# Mutating a nanobody against a Lactobacillus helix-turn-helix protein

The target is a helix-turn-helix domain-containing protein from Lactobacillus.

Target sequence: MKIGQALKEERQKLGLTQEQMIKGIINKGHYSKIERGLESTSIDTLFRILLKHHIDISDFFNKVKDN

Starting nanobody, numbered sequentially along the chain: QVQLVESGGGSVQAGGSLRLSCAASGVIDRLLFMGWFRQAPGKQREFVAAIIWSSGRTYYADSVKGRFTITRDNAKNTMYLQMDSLKPEDTAVYYCNAIERDSSGNYRDYWGQGTQVTVSS

Predicted complex (target, then binder):
């Protein structure tokens, strides 16, 4: 799956709003576009989101790269 | 393909230091990050430290901030973890991890074999 969809799935699994997902990292408008696949995100921003919410980085990227 | 080789684990008394190394070999001009994870018996694998390969920016778990320092040598494709002020709770198998992006835009996840760190009180 694409990064934006994977982020949305992790956020929904945690029961978070978009604002809660990215508080202190990026603005909500930018994040909303990332989830919808309308904008890309830097690797730094992606890691900050994953680490903030204790999302396993390896498990996340395996969802993105696997067939 | 990337292969990861870890070294530098061992036994030390509390308050001591160890330095872990992880050498990456193969085609590595597309590394996204390299990092360290650890797993103690009966616990889940936890993040320790990472370095973003393009920017050099570093990240640390709260439990190791101020005690551990991650560095890299770009010329050798090698990452280091300097572990100072070690505590018994740092006892774990430490794993090197790398993620690359291939030419098709897919991500590849690589793990080292793990190296034991034992900190006795």
């Amino acid at each position: 799956m694409k990064i934006g969809q994977a982020l949305k799935e992790e956020r929904q699994k945690l029961g978070l709003t978009q604002e809660q997902m990215i508080k202190g990292i990026i603005n909500k408008g930018h994040y909303s576009k990332i989830e919808r696949g309308l904008e890309s995100t830097s690797i730094d921003t992606l890691f900050r989101i994953l680490l903030k919410h204790h999302i396993d980085i390896s498990d996340f990227f395996n969802k993105v790269k696997d067939n | 393909q990337v292969q990861l080789v870890e070294s530098g684990g061992g036994s030390v008394q509390a308050g001591g230091s160890l330095r872990l190394s992880c050498a990456a070999s193969g085609v590595i001009d597309r590394l996204l990050f390299m990092g360290w994870f650890r797993q103690a018996p009966g616990k889940q694998r936890e993040f320790v430290a990472a370095i973003i390969w393009s920017s050099g920016r570093t990240y640390y778990a709260d439990s190791v901030k101020g005690r551990f320092t991650i560095t890299r040598d770009n010329a050798k494709n090698t990452m280091y973890l300097q572990m100072d002020s070690l505590k018994p709770e740092d006892t774990a198998v430490y794993y090197c991890n790398a993620i690359e992006r291939d030419s098709s835009g897919n991500y590849r996840d690589y793990w080292g074999q793990g190296t034991q760190v034992t900190v006795s009180s």

All structures and outcomes here come from prediction rather than measurement.

## CDR1 and CDR3

Trial 1 pairs F33K with I99V and gives a large predicted loss in affinity. In the starting binder, Phe33 rests against target Phe47 and Ile57, and Ile99 against target Phe61. The variant cannot be placed reliably on the target. A charged lysine among hydrophobic residues is a plausible cause, though the shorter valine may contribute.

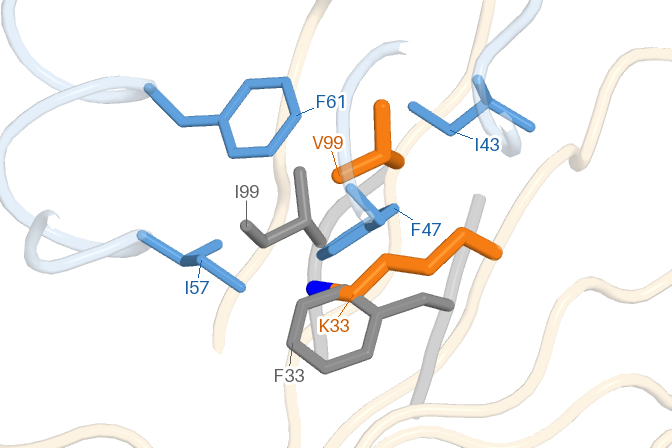
F33K and I99V, with old side chains in gray, new ones in orange, and target Ile43, Phe47, Ile57 and Phe61 in blue. Here and below, any dashes link polar atoms that lie close in one sampled model; the discussion ignores those that don't recur across predictions.

If you make I99L and D109Q in trial 2, predicted binding rises sharply. Leu99 keeps the contact with target Phe61. Where Asp109 hydrogen-bonds to target Ser58, Gln109 lies against that serine and bonds to its backbone and to target Asn62. Binder Phe37 and Arg45 also gain contacts with Ser58. The longer, neutral amide may suit this polar patch, but neither mutation is tested alone. Both enter the running best.

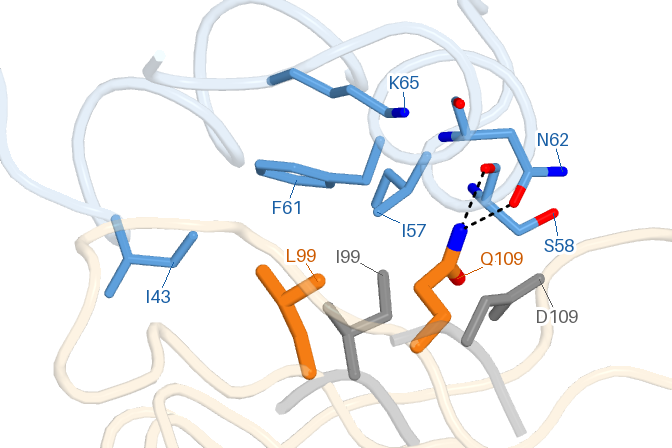
D109Q and I99L with target Ile43, Ile57, Ser58, Phe61, Asn62 and Lys65.

With S104Y present in trial 3, the binder's modelled hold stays about the same. Neither serine nor tyrosine at this CDR3 position touches the target consistently, and the mutation is not kept.

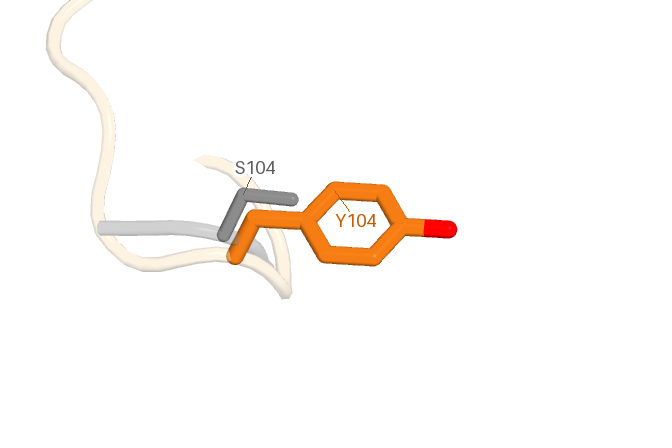
S104Y, with no target residue near enough to draw.

Trial 4, F33A, leaves the binder likely on par with the running best. There, Phe33 touches target Ile43, Phe47, Ile57 and Phe61, while alanine reaches only Phe47. A new hydrogen bond from binder Gln109 to target Ser58 may compensate, but the ring appears dispensable. The running best is unchanged.

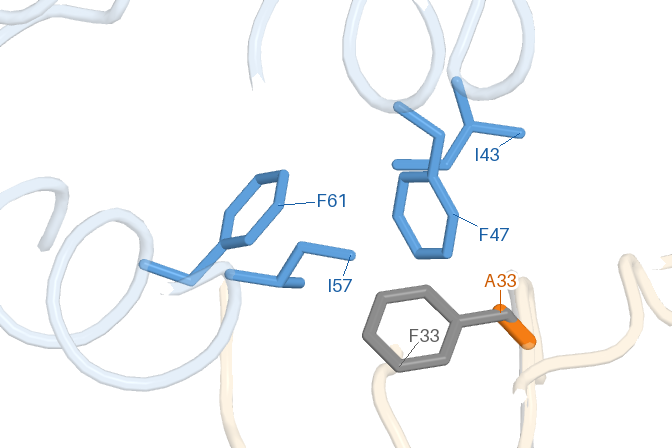
F33A with target Ile43, Phe47, Ile57 and Phe61.

## Around target Phe47 and Phe61

Once I52F and L99H are in the sequence in trial 5, predicted affinity is far lower. Binder Ile52, in CDR2, sits against target Ile43, Asp44 and Phe47, and Leu99 against target Phe61. No dependable bound structure emerges for the variant, so crowding by phenylalanine and histidine's polarity are only possible explanations.

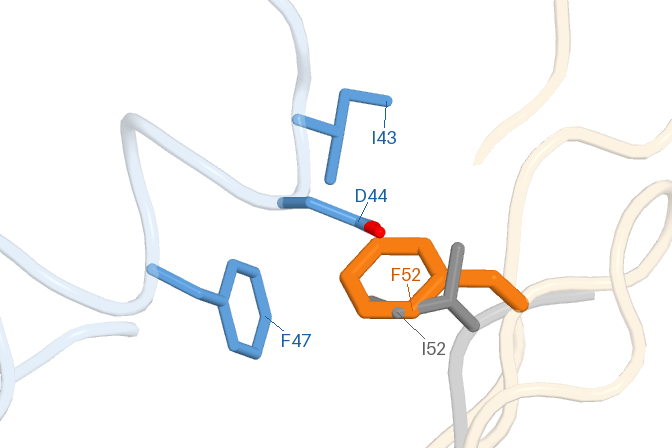
I52F with target Ile43, Asp44 and Phe47.

Trial 6 combines F33V, I52T and Y59F, for a computed loss in affinity. Val33 no longer reaches target Ile57 or Phe61, and Thr52 only grazes target Ile43 and Asp44. Phe59 preserves the ring's packing but lacks the hydroxyl that bonds to Asp44, although binder Arg57 now leans on that aspartate. Since alanine is tolerated at 33, the CDR2 mutations seem the likelier causes.

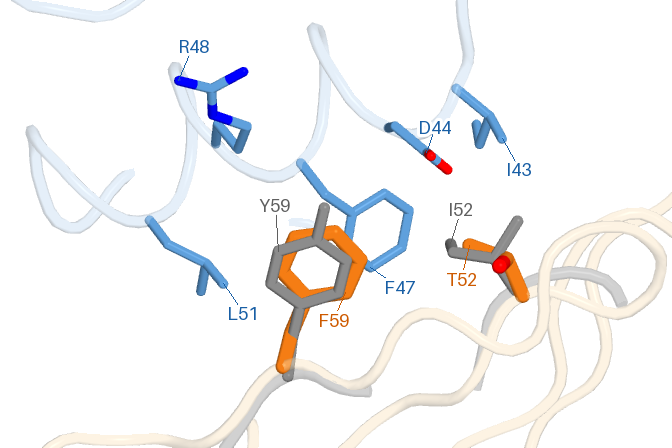
Y59F and I52T with target Ile43, Asp44, Phe47, Arg48 and Leu51.

If you make F33K, N106D and Y107H in trial 7, predicted binding falls steeply, with no trustworthy placement on the target. Lysine again replaces a ring in a hydrophobic patch. In CDR3, the original Asn106 only brushes target Asp66, whereas Tyr107 covers target Ile3, Phe61 and Val64. Burying a charge, repelling Asp66 or losing the tyrosine's packing could each contribute.

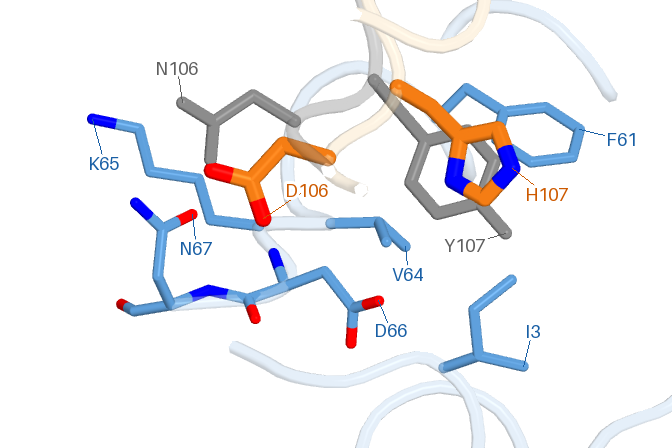
Y107H and N106D, laid onto the earlier design's pose, with target Ile3, Phe61, Val64, Lys65, Asp66 and Asn67.

With S104L, Y107H and Q109T present in trial 8, the binder's hold is expected to loosen greatly. His107 merely skims target Ile3 and Lys65, and Thr109 loses the hydrogen bonds to target Ser58 and Asn62. Leu104 makes no lasting contact, so the shorter reach at 107 and 109 probably matters more.

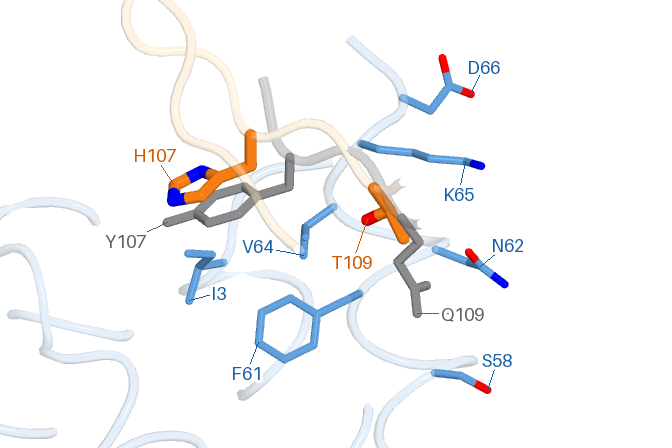
Y107H and Q109T with target Ile3, Ser58, Phe61, Asn62, Val64, Lys65 and Asp66.

## Along the target helix bearing Asp44

Trial 9, R57K, is predicted to bind about as well as the running best. Binder Arg57 hardly reaches target Asp44, while lysine forms a salt bridge with it. The cost of stripping water from both charges may cancel the benefit, and the mutation is set aside.

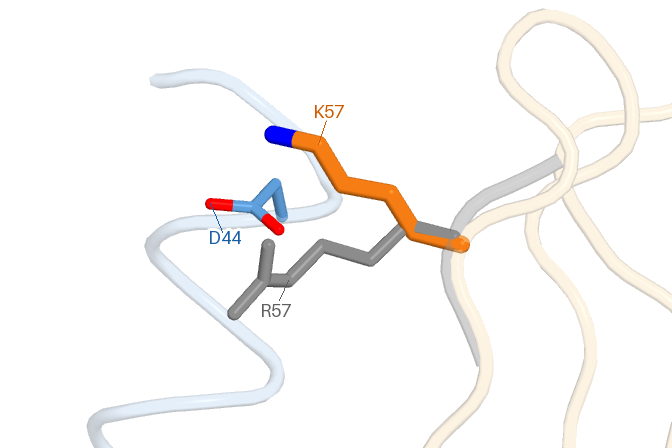
R57K with target Asp44.

Once F33Y is in the sequence in trial 10, modelled affinity is higher. Tyrosine meets the same target residues as phenylalanine: Ile43, Phe47, Ile57 and Phe61. It adds a hydroxyl while preserving the ring, but the contacts do not explain the gain. F33Y joins the running best.

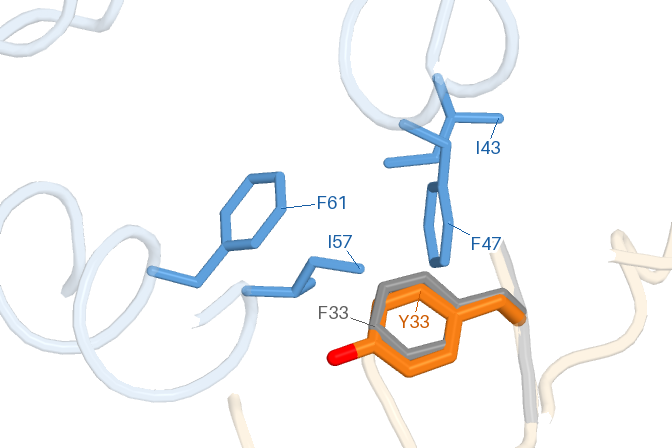
F33Y with target Ile43, Phe47, Ile57 and Phe61.

Trial 11, Y59N, brings a large predicted loss in affinity. Binder Tyr59 hydrogen-bonds to the side chain and backbone of target Asp44 while lying against target Phe47, Arg48 and Leu51. Asparagine retains only the Phe47 and Leu51 contacts. Although polar, it seems too short to pack here and also reach the aspartate.

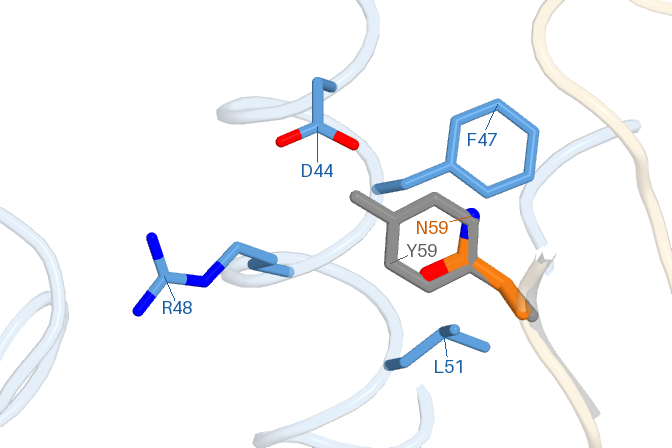
Y59N with target Asp44, Phe47, Arg48 and Leu51.

If you make Y33F and Y107P in trial 12, computed binding goes down. Phe33 undoes the earlier gain and here misses target Ile57. Pro107 keeps target Val64 but gives up Ile3 and Phe61, and binder Ile52 slips off target Asp44. Both mutations may share in the loss.

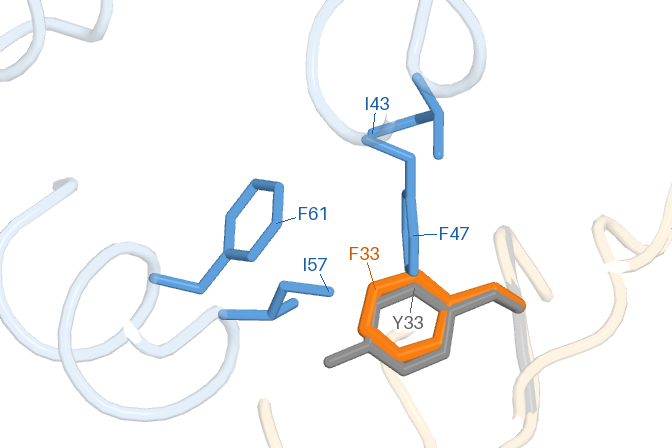
Y33F with target Ile43, Phe47, Ile57 and Phe61.

## CDR2 and the rim of the interface

With W53S, R57N and S104Y present in trial 13, the binder's hold is predicted to tighten. Asn57 nestles against target Asp44 and hydrogen-bonds to it. Binder Tyr59 gains packing on Asp44, and Gln109 a hydrogen bond to target Ser58. Positions 53 and 104 have no persistent target contact before or after, making R57N the most direct explanation, though it is not isolated. All three enter the running best.

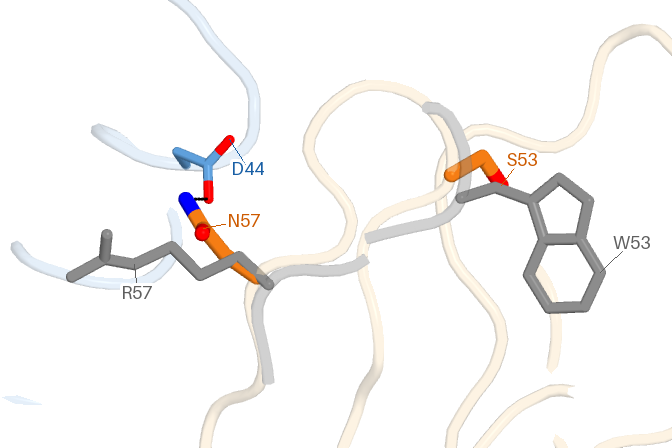
R57N and W53S with target Asp44.

Trial 14, L32D with N106R, gives a binder predicted to be far looser than the running best. Leu32 in CDR1 only brushes target Ile43, whereas Asp32 presses against it, perhaps at the cost of putting a charge beside a hydrophobic side chain. Arg106 keeps a faint contact with target Asn67 but loses the one with Asp66. Their effects cannot be separated.

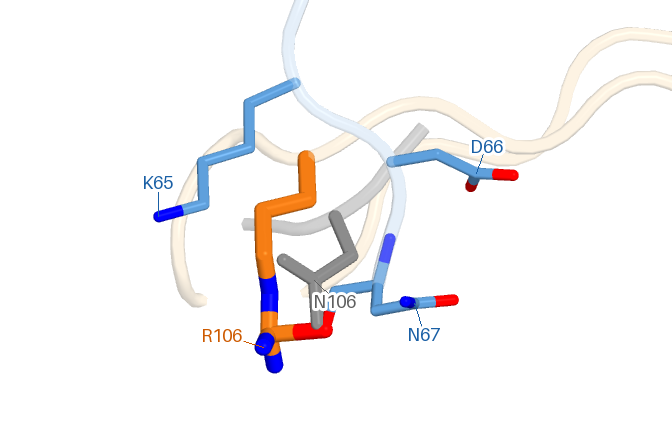
N106R with target Lys65, Asp66 and Asn67.

Once I52F, Y59V and Y104D are in the sequence in trial 15, expected affinity is much lower. Phe52 keeps isoleucine's partners, and position 104 still has none. Val59 retains only target Phe47, losing Arg48, Leu51 and the hydrogen bond to Asp44. Binder Asn57 and Gln109 also shed contacts. Given the result for Y59N, removing Tyr59 is the likeliest cause.

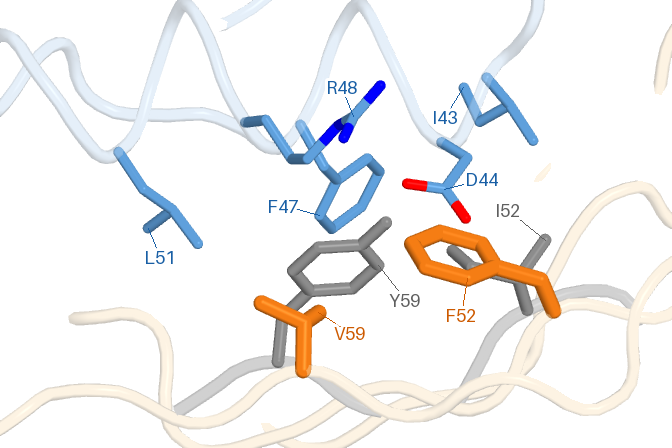
Y59V and I52F with target Ile43, Asp44, Phe47, Arg48 and Leu51.

Trial 16, I28T, yields essentially no change in predicted affinity. Neither residue at this CDR1 position engages the target steadily. Binder Gln109 loses a hydrogen bond to target Ser58 without evident cost, and the mutation is not kept.

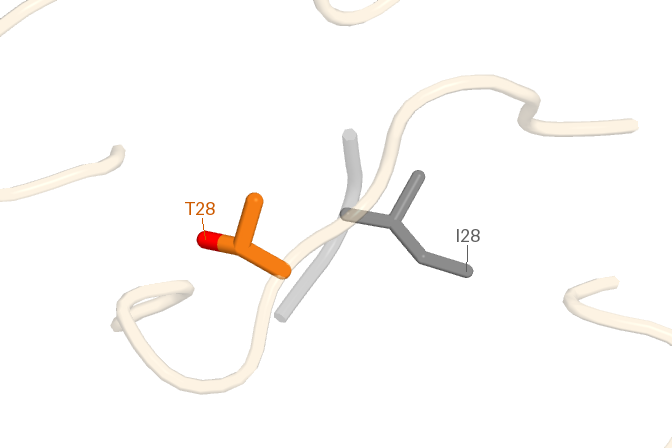
I28T, with no target residue near enough to draw.

## The interface as a whole

The overall best comes from trial 13 and is predicted to bind far better than the start, in a confidently modelled complex. It carries F33Y, W53S, R57N, I99L, S104Y and D109Q.

Final sequence: QVQLVESGGGSVQAGGSLRLSCAASGVIDRLLYMGWFRQAPGKQREFVAAIISSSGNTYYADSVKGRFTITRDNAKNTMYLQMDSLKPEDTAVYYCNALERDSYGNYRQYWGQGTQVTVSS

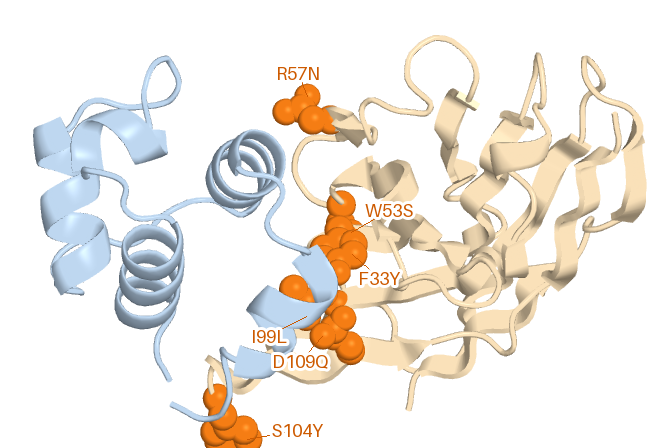
The final complex, with the target in pale blue, the binder in pale orange, and side chains that differ from the start as orange spheres.

The predictions favor hydrophobic cover over target Phe47 and Phe61, bordered by neutral side chains that form hydrogen bonds. Around target Phe47 and Asp44, the clearest preference is for binder Tyr59, which supplies both a ring and a hydroxyl. Ile52 packs alongside it, while Ser55 and Asn57 also bond to Asp44. At binder position 33, tyrosine does best, although alanine matches phenylalanine.

Around target Phe61, the favored design has aliphatic Leu99 and the large ring of Tyr107, with the long amide of Gln109 spanning target Ser58 and Asn62. The binder's framework contributes packing through its own Phe37, Phe47 and Trp111.

The predictions argue against shortening binder Tyr59. From combined mutations only, they also disfavor aspartate at 32, lysine at 33, phenylalanine or threonine at 52, valine or histidine at 99, and smaller residues at 107 and 109. Single mutations at 28 and 104, away from the contacts, offer no predicted gain, and neither does a salt bridge from Lys57.